# Reshaping a minibinder against a Treponema [2Fe-2S]-binding protein

A phenylalanine on a loop marked the binding site of this target, a [2Fe-2S]-binding domain-containing protein from Treponema. Beside it ran a stretch of prolines and aliphatic side chains, bordered by charged residues.

Target sequence: MRIPLKINHKSVTVDCEPDSTLASVLRGLKLFSVKDGCTDGFCGSSTVLLDDKPVPSCLIPVSAVKDRSIVTLEYFMQSDSYADIAQAFEKNGIKLCGFCDAGRIFAAKEIIELNQRPDKKMITELLRTFSCPCTEDESLVKGIIAAADIRRKRLGNRYGLR

Starting 64-residue minibinder: NEKEREELREMKRIVKVFLKRVRRRIRKLEKQPDSYKRELRLRQFKILKEVAIEKIEKLEKMLQ

Structure prediction before any mutation:
Amino acid sequence: MRIPLKINHKSVTVDCEPDSTLASVLRGLKLFSVKDGCTDGFCGSSTVLLDDKPVPSCLIPVSAVKDRSIVTLEYFMQSDSYADIAQAFEKNGIKLCGFCDAGRIFAAKEIIELNQRPDKKMITELLRTFSCPCTEDESLVKGIIAAADIRRKRLGNRYGLR
Amino acid sequence: NEKEREELREMKRIVKVFLKRVRRRIRKLEKQPDSYKRELRLRQFKILKEVAIEKIEKLEKMLQ
């Protein structure tokens, strides 16, 4: 079946089974930031943005997301939001393992967009949902606080607010 | 045409099966003790529930 998708702001038509997982379709398009390794959808490895919200692509049949906007890490890495997170993570010495990167980065995006000043307790509690041991929680908490500060200053300068 | 209508019916069937699985996952999570893992998973499955419902409604209109 030919299924039209909008992937990374490009219209793409794929020839696949209508019940193919979104993760398998994205990997077939060479979007290798999407990993196909979890059974419950919450290891973070298959996370994508669906209409700007993080979801586990390994659980989703491609038919459910026909005509919706899908963004992978390959495209998100070009955004101002990614730049805020990447600068904060570099400043705090945070290195991701290469397997769950999309999950960690999109979780950080969600936290800093919903909370202008997220505190250590809030971030620690939200991060305990990830099962990947590759990055220590304390370092990641510092990185996300710094990312929120960077984002807040960038948006304050854009609108003249401090 | 009839081929396009049959493809729409197959997509609708698949999305209805998906919606049923998502609702089951939400009910299972709602029975668990409060935890941040539970809350994150509920948020994500509620997003998927809305996506599936909206898609089913769109497919139903296209099949009218």

Nothing was measured in a lab: every structure and outcome here was computed.

The binder met the site with two helices. On the first, Ile14, Val15 and Phe18 covered the target around Pro61 and Ala64. On the second, Arg41, Gln44 and Phe45 surrounded that loop phenylalanine, target Phe42, while Leu48 rested against target Val55 and Ile60. Each mutant was made from the best design so far, called the parent sequence, and compared with it.

Mutant 1. Relative to the parent sequence, Met11 to Gln made an equivalent binder in the prediction. On the first helix, the methionine had lain against target Met1, Ser63 and Lys66. Glutamine kept the Met1 and Ser63 contacts and hydrogen-bonded to Lys66, while binder Lys55 lost its hydrogen bond to that residue's backbone. Gain and loss may have cancelled, and the substitution was not kept.

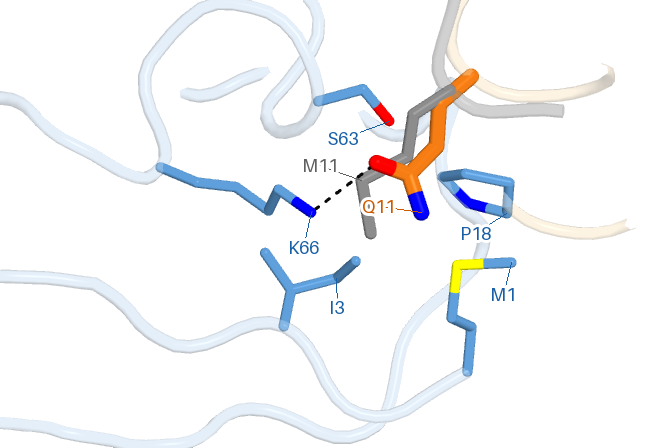
Met11 to Gln, with the old side chain gray, the new one orange, and target residues including Met1, Ser63 and Lys66 blue. Only one of the repeated predictions is pictured each time, with dashes for its possible hydrogen bonds; some don't hold up in repeat predictions, and the text doesn't count them.

Mutant 2. When introduced into this binder, Val51 to Gln severely impaired predicted binding. The valine, on the second helix, had nestled against target Leu50 and Arg68. Glutamine reached only Leu50, and the salt bridge from binder Lys55 to target Asp67 disappeared. A longer, polar side chain probably fitted poorly where a compact, nonpolar one had sat, so valine stayed.

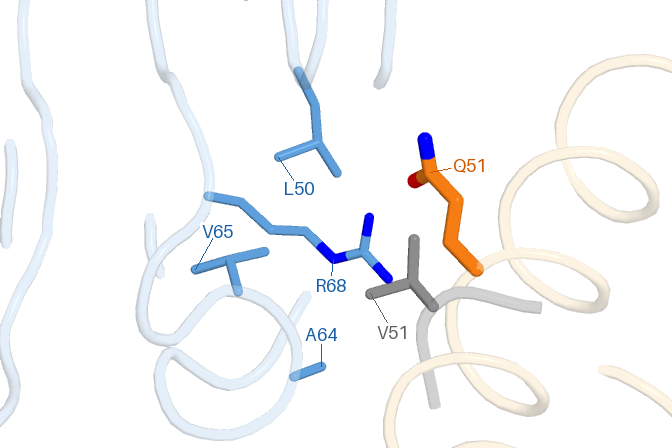
Val51 to Gln beside target Leu50, Ala64, Val65 and Arg68.

Mutant 3. Against the target, Arg25 to Glu made for essentially unchanged predicted binding. This first-helix arginine had only grazed target Asp40, and glutamate found no lasting partner. Elsewhere, binder Gln44 gained a hydrogen bond to the backbone of target Pro54, while binder Arg43 approached the similarly charged target Lys53. The charge reversal was not carried forward.

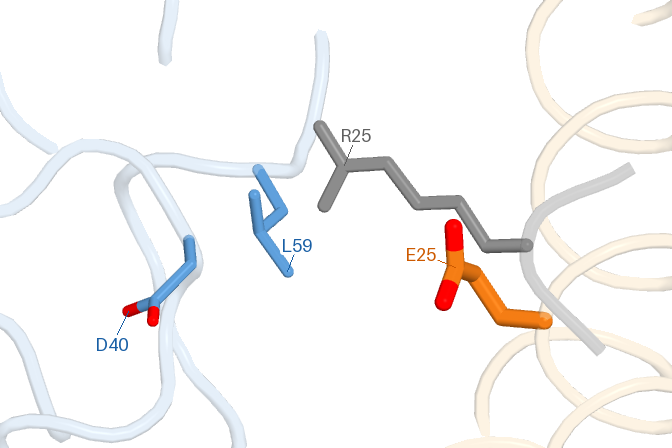
Arg25 to Glu with target Asp40 and Leu59.

Mutant 4. With Arg25 to Met introduced, the computed verdict for binding was no real change. Methionine exchanged the faint contact with target Asp40 for a nonpolar one with Phe42. Methionine often pairs well with aromatic rings, but this contact apparently added little, and the parent sequence stood.

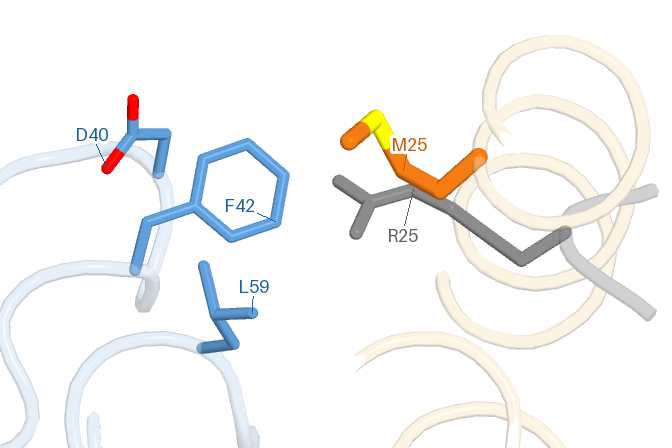
Arg25 to Met with target Asp40, Phe42 and Leu59.

Mutant 5. Phe45 to Tyr was compared with the parent sequence, and its predicted binding was judged equivalent. Either ring lay against target Phe42 and Leu59. The site seemed to have room for the added hydroxyl but no particular use for it, and phenylalanine remained.

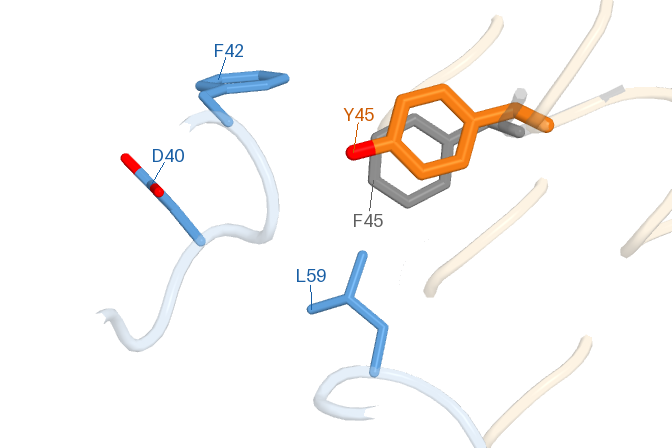
Phe45 to Tyr near target Asp40, Phe42 and Leu59.

Mutant 6. The mutant combining Ile14 to Arg, Tyr36 to Leu and Leu48 to Ile was predicted to bind far less strongly than the parent sequence. Ile14 had covered target Pro18, Asp19 and Pro61, Leu48 had met Val55 and Ile60, and Tyr36 had skimmed Glu125 and Leu126. The mutant could not be placed reliably, leaving its contacts unknown. A charge between the prolines or altered branching at position 48 could have been responsible.

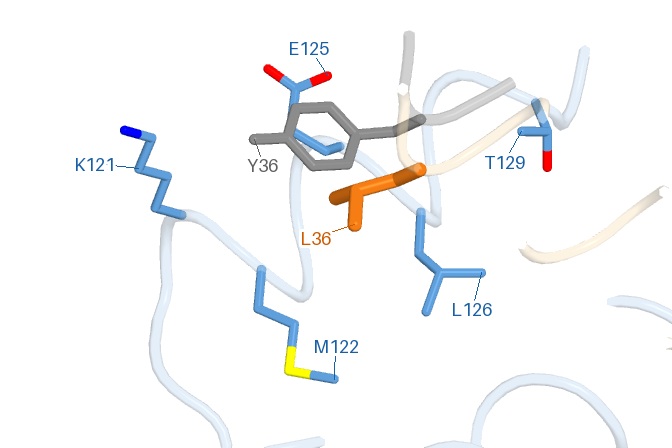
Tyr36 to Leu with target Met122, Glu125, Leu126 and Thr129.

Mutant 7. Relative to the parent sequence, Val15 to Thr, Tyr36 to Gly and Lys55 to Phe gave a binder predicted to be comparable. Threonine lost valine's contact with target Ser63 and only brushed Ala64, while glycine stayed marginal. Phenylalanine gave up the lysine's salt bridge to target Asp67 and hydrogen bond to the Lys66 backbone, but spread across Ser63, Ala64 and Lys66, perhaps compensating. None was retained.

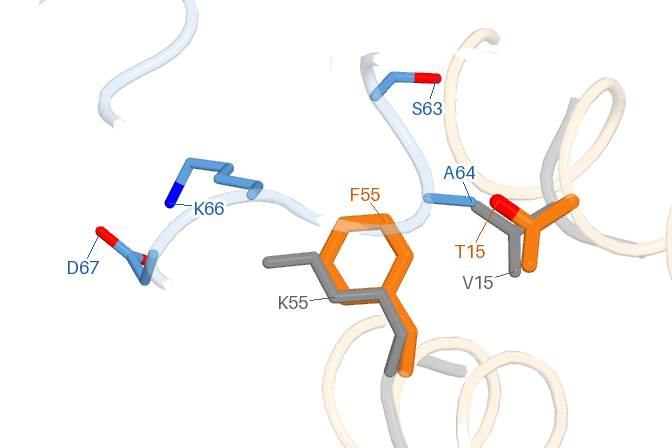
Lys55 to Phe and Val15 to Thr with target Ser63, Ala64, Lys66 and Asp67.

Mutant 8. Introduced together, Phe18 to Trp, Arg43 to Ile and Leu48 to Lys greatly impaired predicted binding. Phe18 had rested on target Ile60, Pro61 and Ala64, whereas Arg43 had hardly reached Glu110 and Leu114. No dependable arrangement of the complex emerged. Placing lysine's charge against target Val55 and Ile60 was a plausible cause, although the bulkier tryptophan could also have interfered.

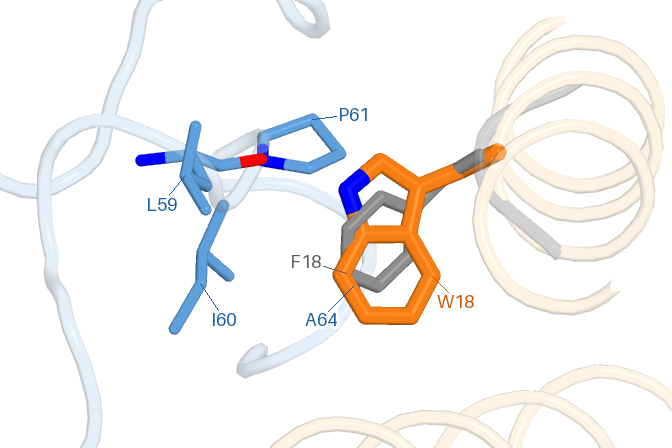
Phe18 to Trp, overlaid on the parent's pose, with target Leu59, Ile60, Pro61 and Ala64.

Mutant 9. Lys55 to Asn made for much the same binder in the prediction. Asparagine lost the salt bridge to target Asp67, but stayed against Ala64 and hydrogen-bonded to the backbones of Ser63 and Ala64. It also removed a positive charge near target Lys66. The lysine thus looked replaceable, though it stayed in the parent sequence.

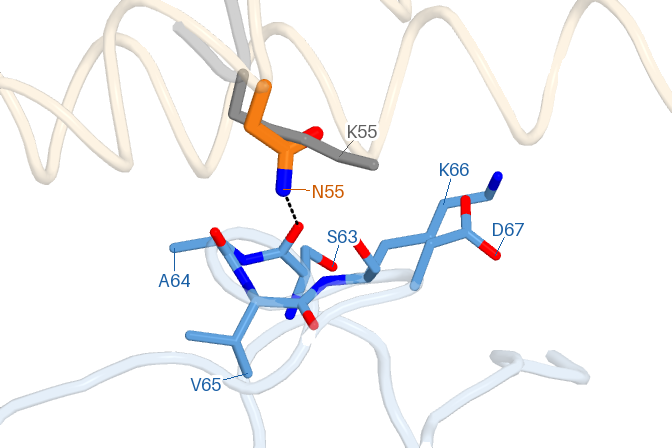
Lys55 to Asn alongside target Ser63 through Asp67.

Mutant 10. For Arg43 to Asn, the verdict on predicted binding was little change. The arginine, on the second helix, had made only glancing contact with target Glu110 and Leu114, and the shorter asparagine had no consistent partner. There was presumably little to lose.

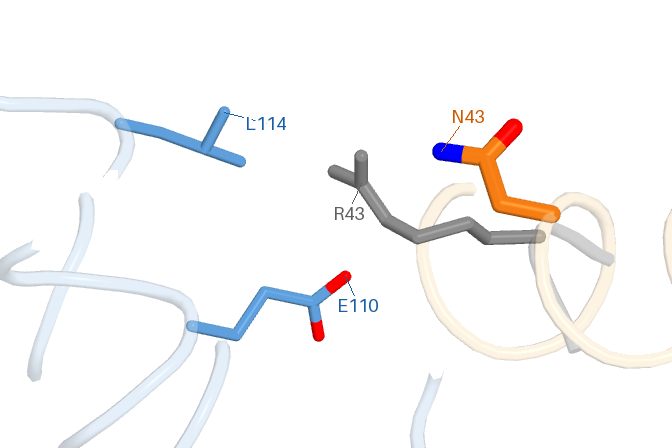
Arg43 to Asn with target Glu110 and Leu114.

Mutant 11. Arg25 to Lys was weighed against the parent sequence, and its computed binding came out level. Lysine preserved the positive charge but lost even the slight contact with target Asp40. Acidic, nonpolar and basic replacements had now all been tolerated, suggesting that this position contributed little.

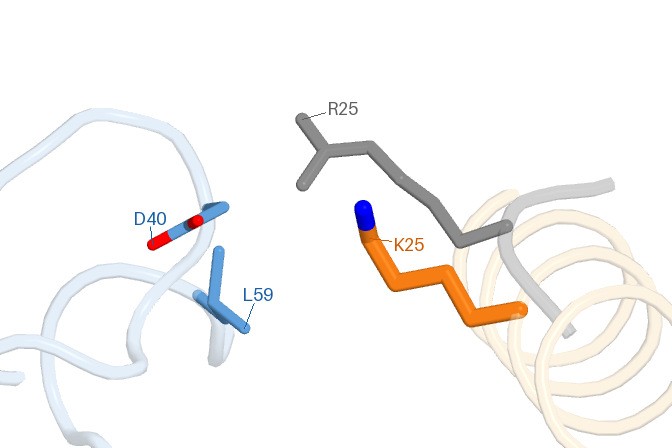
Arg25 to Lys with target Asp40 and Leu59.

Mutant 12. With Ile14 to Leu, Lys37 to Leu and Lys55 to Leu, the binder was expected to bind much less strongly. Leu14 held target Pro18 but lost Asp19 and Pro61, and the first helix also shed contacts from Glu7 to target Met1 and from Met11 to target Ser63. Leu37 still met target Thr129, while Leu55 kept only Ala64. A loosened first helix was one possible explanation, but no substitution was tested alone.

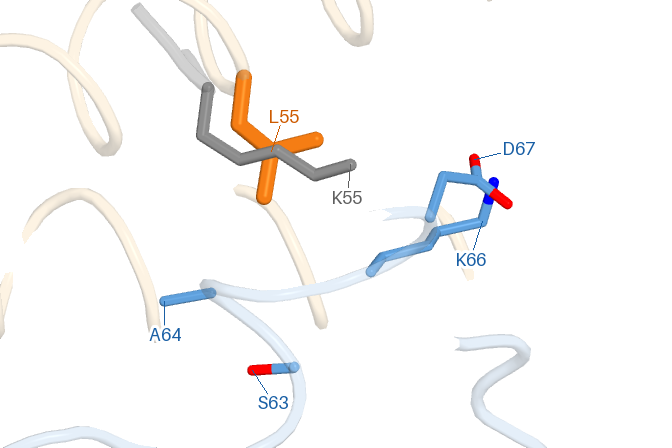
Lys55 to Leu with target Ser63, Ala64, Lys66 and Asp67.

Mutant 13. Relative to the parent sequence, Met11 to Ala produced a binder of similar predicted strength. Alanine lost target Met1 and Lys66 and scarcely reached Ser63, and binder Lys55 again lost its hydrogen bond to the Lys66 backbone. The methionine stayed, but its contacts appeared dispensable.

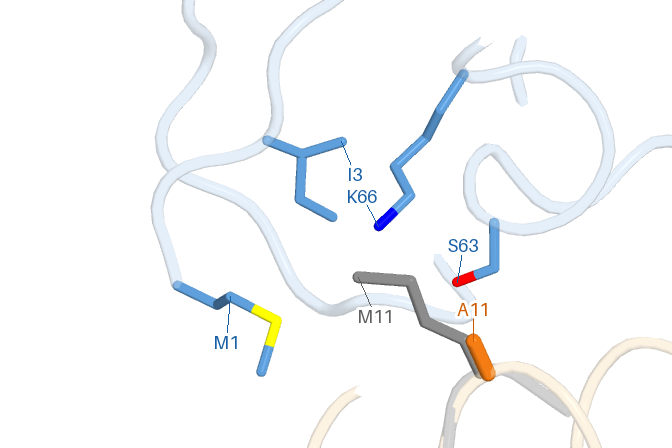
Met11 to Ala with target Met1, Ile3, Ser63 and Lys66.

Mutant 14. When introduced together, Tyr36 to Asn, Gln44 to Ile and Leu48 to Gln impaired modelled binding. Asn36 settled against target Glu125, Ile44 added Thr129 to the existing Phe42 and Pro56 contacts, and binder Arg25 reached target Leu59. Gln48 kept target Ile60 but shifted from Val55 to Pro56. A polar amide on this hydrophobic patch may have outweighed the added contacts.

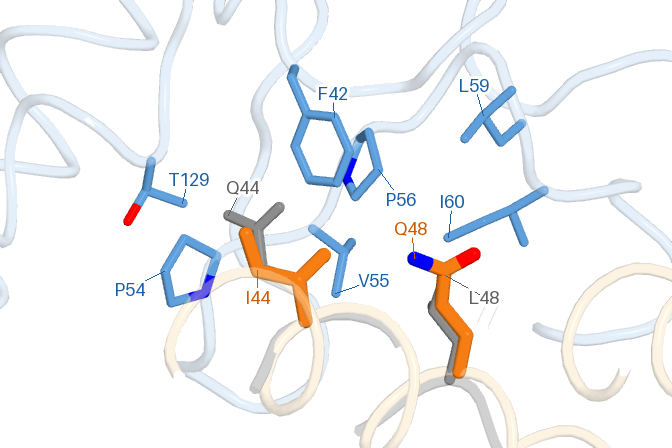
Gln44 to Ile and Leu48 to Gln with target Phe42, Val55, Pro56, Ile60 and Thr129.

Mutant 15. Against the target, Arg43 to Glu left predicted binding about where it was. Glutamate traded the arginine's faint contacts with target Glu110 and Leu114 for a similarly faint one with Lys53. Binder Met11 lost touch with target Lys66, and binder Val51 with target Leu50, at no evident cost. Charge at position 43 seemed to matter little, and arginine remained.

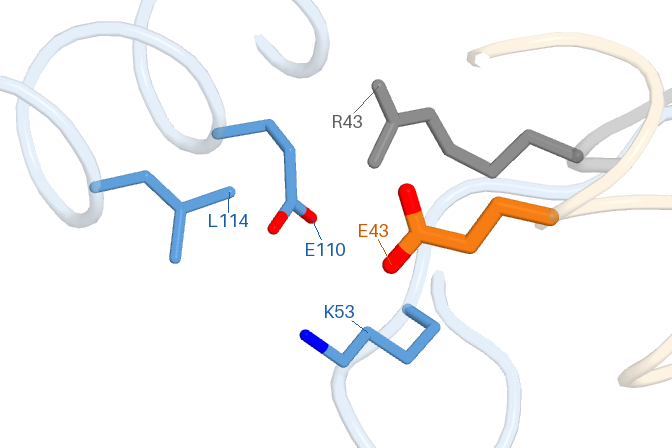
Arg43 to Glu with target Lys53, Glu110 and Leu114.

Mutant 16. With Leu40 to Tyr introduced, the computed verdict for binding was improvement. On the second helix, leucine had touched only target Thr129, whereas tyrosine reached Pro54, Ala107, Glu110 and Leu126, probably filling space that leucine had left empty. Binder Arg41 and Gln44 gained hydrogen bonds to the backbones of target Thr129 and Pro54, respectively, and binder Tyr36 met target Lys121. This mutant became the parent sequence.

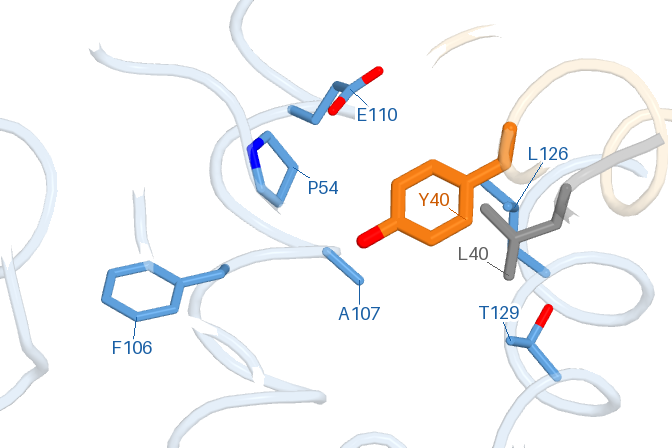
Leu40 to Tyr among target Pro54, Ala107, Glu110, Leu126 and Thr129.

Mutant 17. The combination of Phe18 to Tyr, Tyr40 to Phe and Phe45 to Ile was compared with the new parent sequence, and its predicted binding was judged worse. Tyr18 kept target Ile60 and Pro61 but exchanged Ala64 for Leu59. Ile45 met target Phe42, where the parent's phenylalanine had met Leu59. Phe40 retained only target Leu126, suggesting that the hydroxyl had helped seat the ring, although any of the three substitutions could have contributed. None was kept.

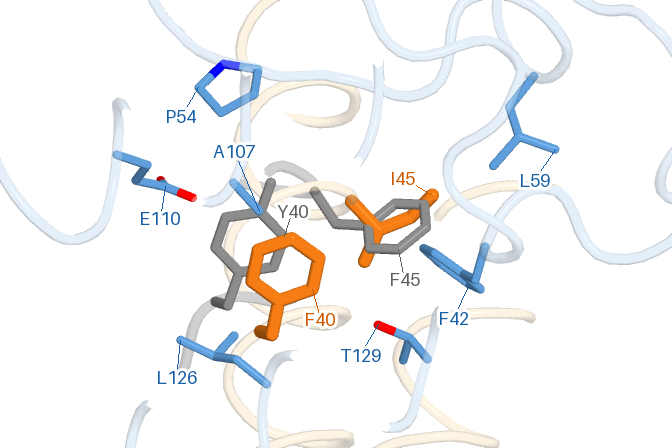
Tyr40 to Phe and Phe45 to Ile with target Phe42, Pro54, Leu59, Ala107, Glu110 and Leu126.

Mutant 18. The mutant carrying Tyr36 to Ala, Lys37 to Arg and Phe45 to Met was predicted to bind more strongly than the parent sequence. Ala36 lost target Lys121 but kept the Met122 contact and a backbone hydrogen bond to Glu125, while Arg37 held Thr129 and released Arg128. Met45 spanned target Phe42, Pro56 and Leu59, where phenylalanine had reached only Leu59. Binder Arg43 and Ile47 gained contacts with target Leu114 and Val55, respectively, though binder Arg41 lost its hydrogen bond to target Thr129. A flexible methionine and less bulk at position 36 may have let the second helix settle, but the effects could not be separated. All three were carried forward.

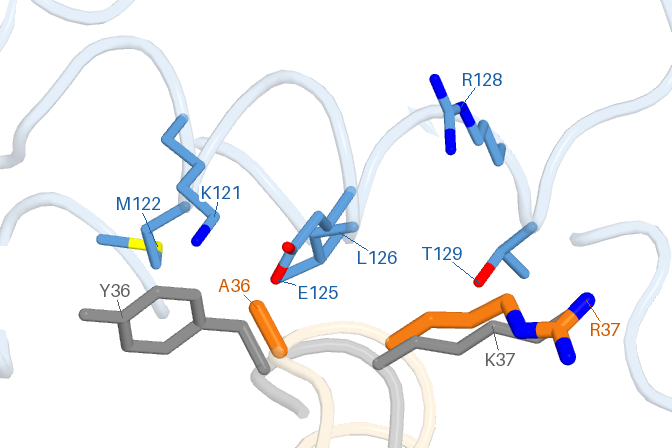
Tyr36 to Ala and Lys37 to Arg with target Lys121, Met122, Glu125, Arg128 and Thr129.

Mutant 18 was the best design overall, with better predicted binding than the starting minibinder. It carried Tyr36 to Ala, Lys37 to Arg, Leu40 to Tyr and Phe45 to Met.

Final sequence: NEKEREELREMKRIVKVFLKRVRRRIRKLEKQPDSARREYRLRQMKILKEVAIEKIEKLEKMLQ

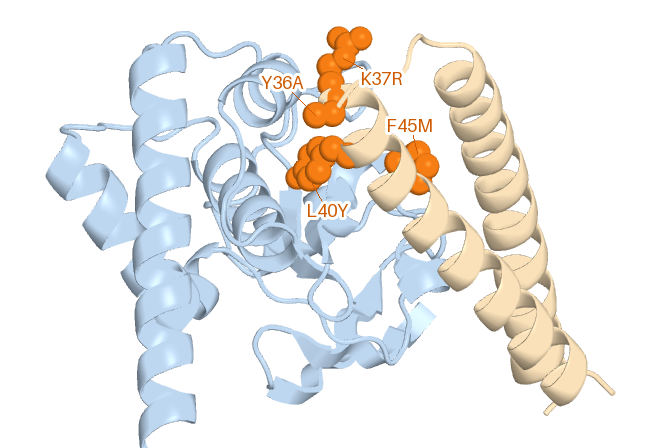
The whole final complex, with the target pale blue, the binder pale orange, and the side chains that differed from the start as orange spheres.

The predictions favored a binder with a closely fitted nonpolar core: Ile14 and Phe18 around target Pro61, Leu48 on target Val55 and Ile60, and a compact Val51 against target Leu50. Glutamine at 51 was the clearest thing to avoid. Every mutant that altered 14, 18 or 48 also fared worse, though always alongside other substitutions, so even conservative changes there looked risky. Binder positions 11, 25 and 43 were forgiving. Beyond the core, the predictions favored tyrosine at 40, reaching toward target Pro54, Ala107 and Glu110, and, in combination with Ala36 and Arg37, a flexible nonpolar methionine at 45 lying across target Phe42, Pro56 and Leu59.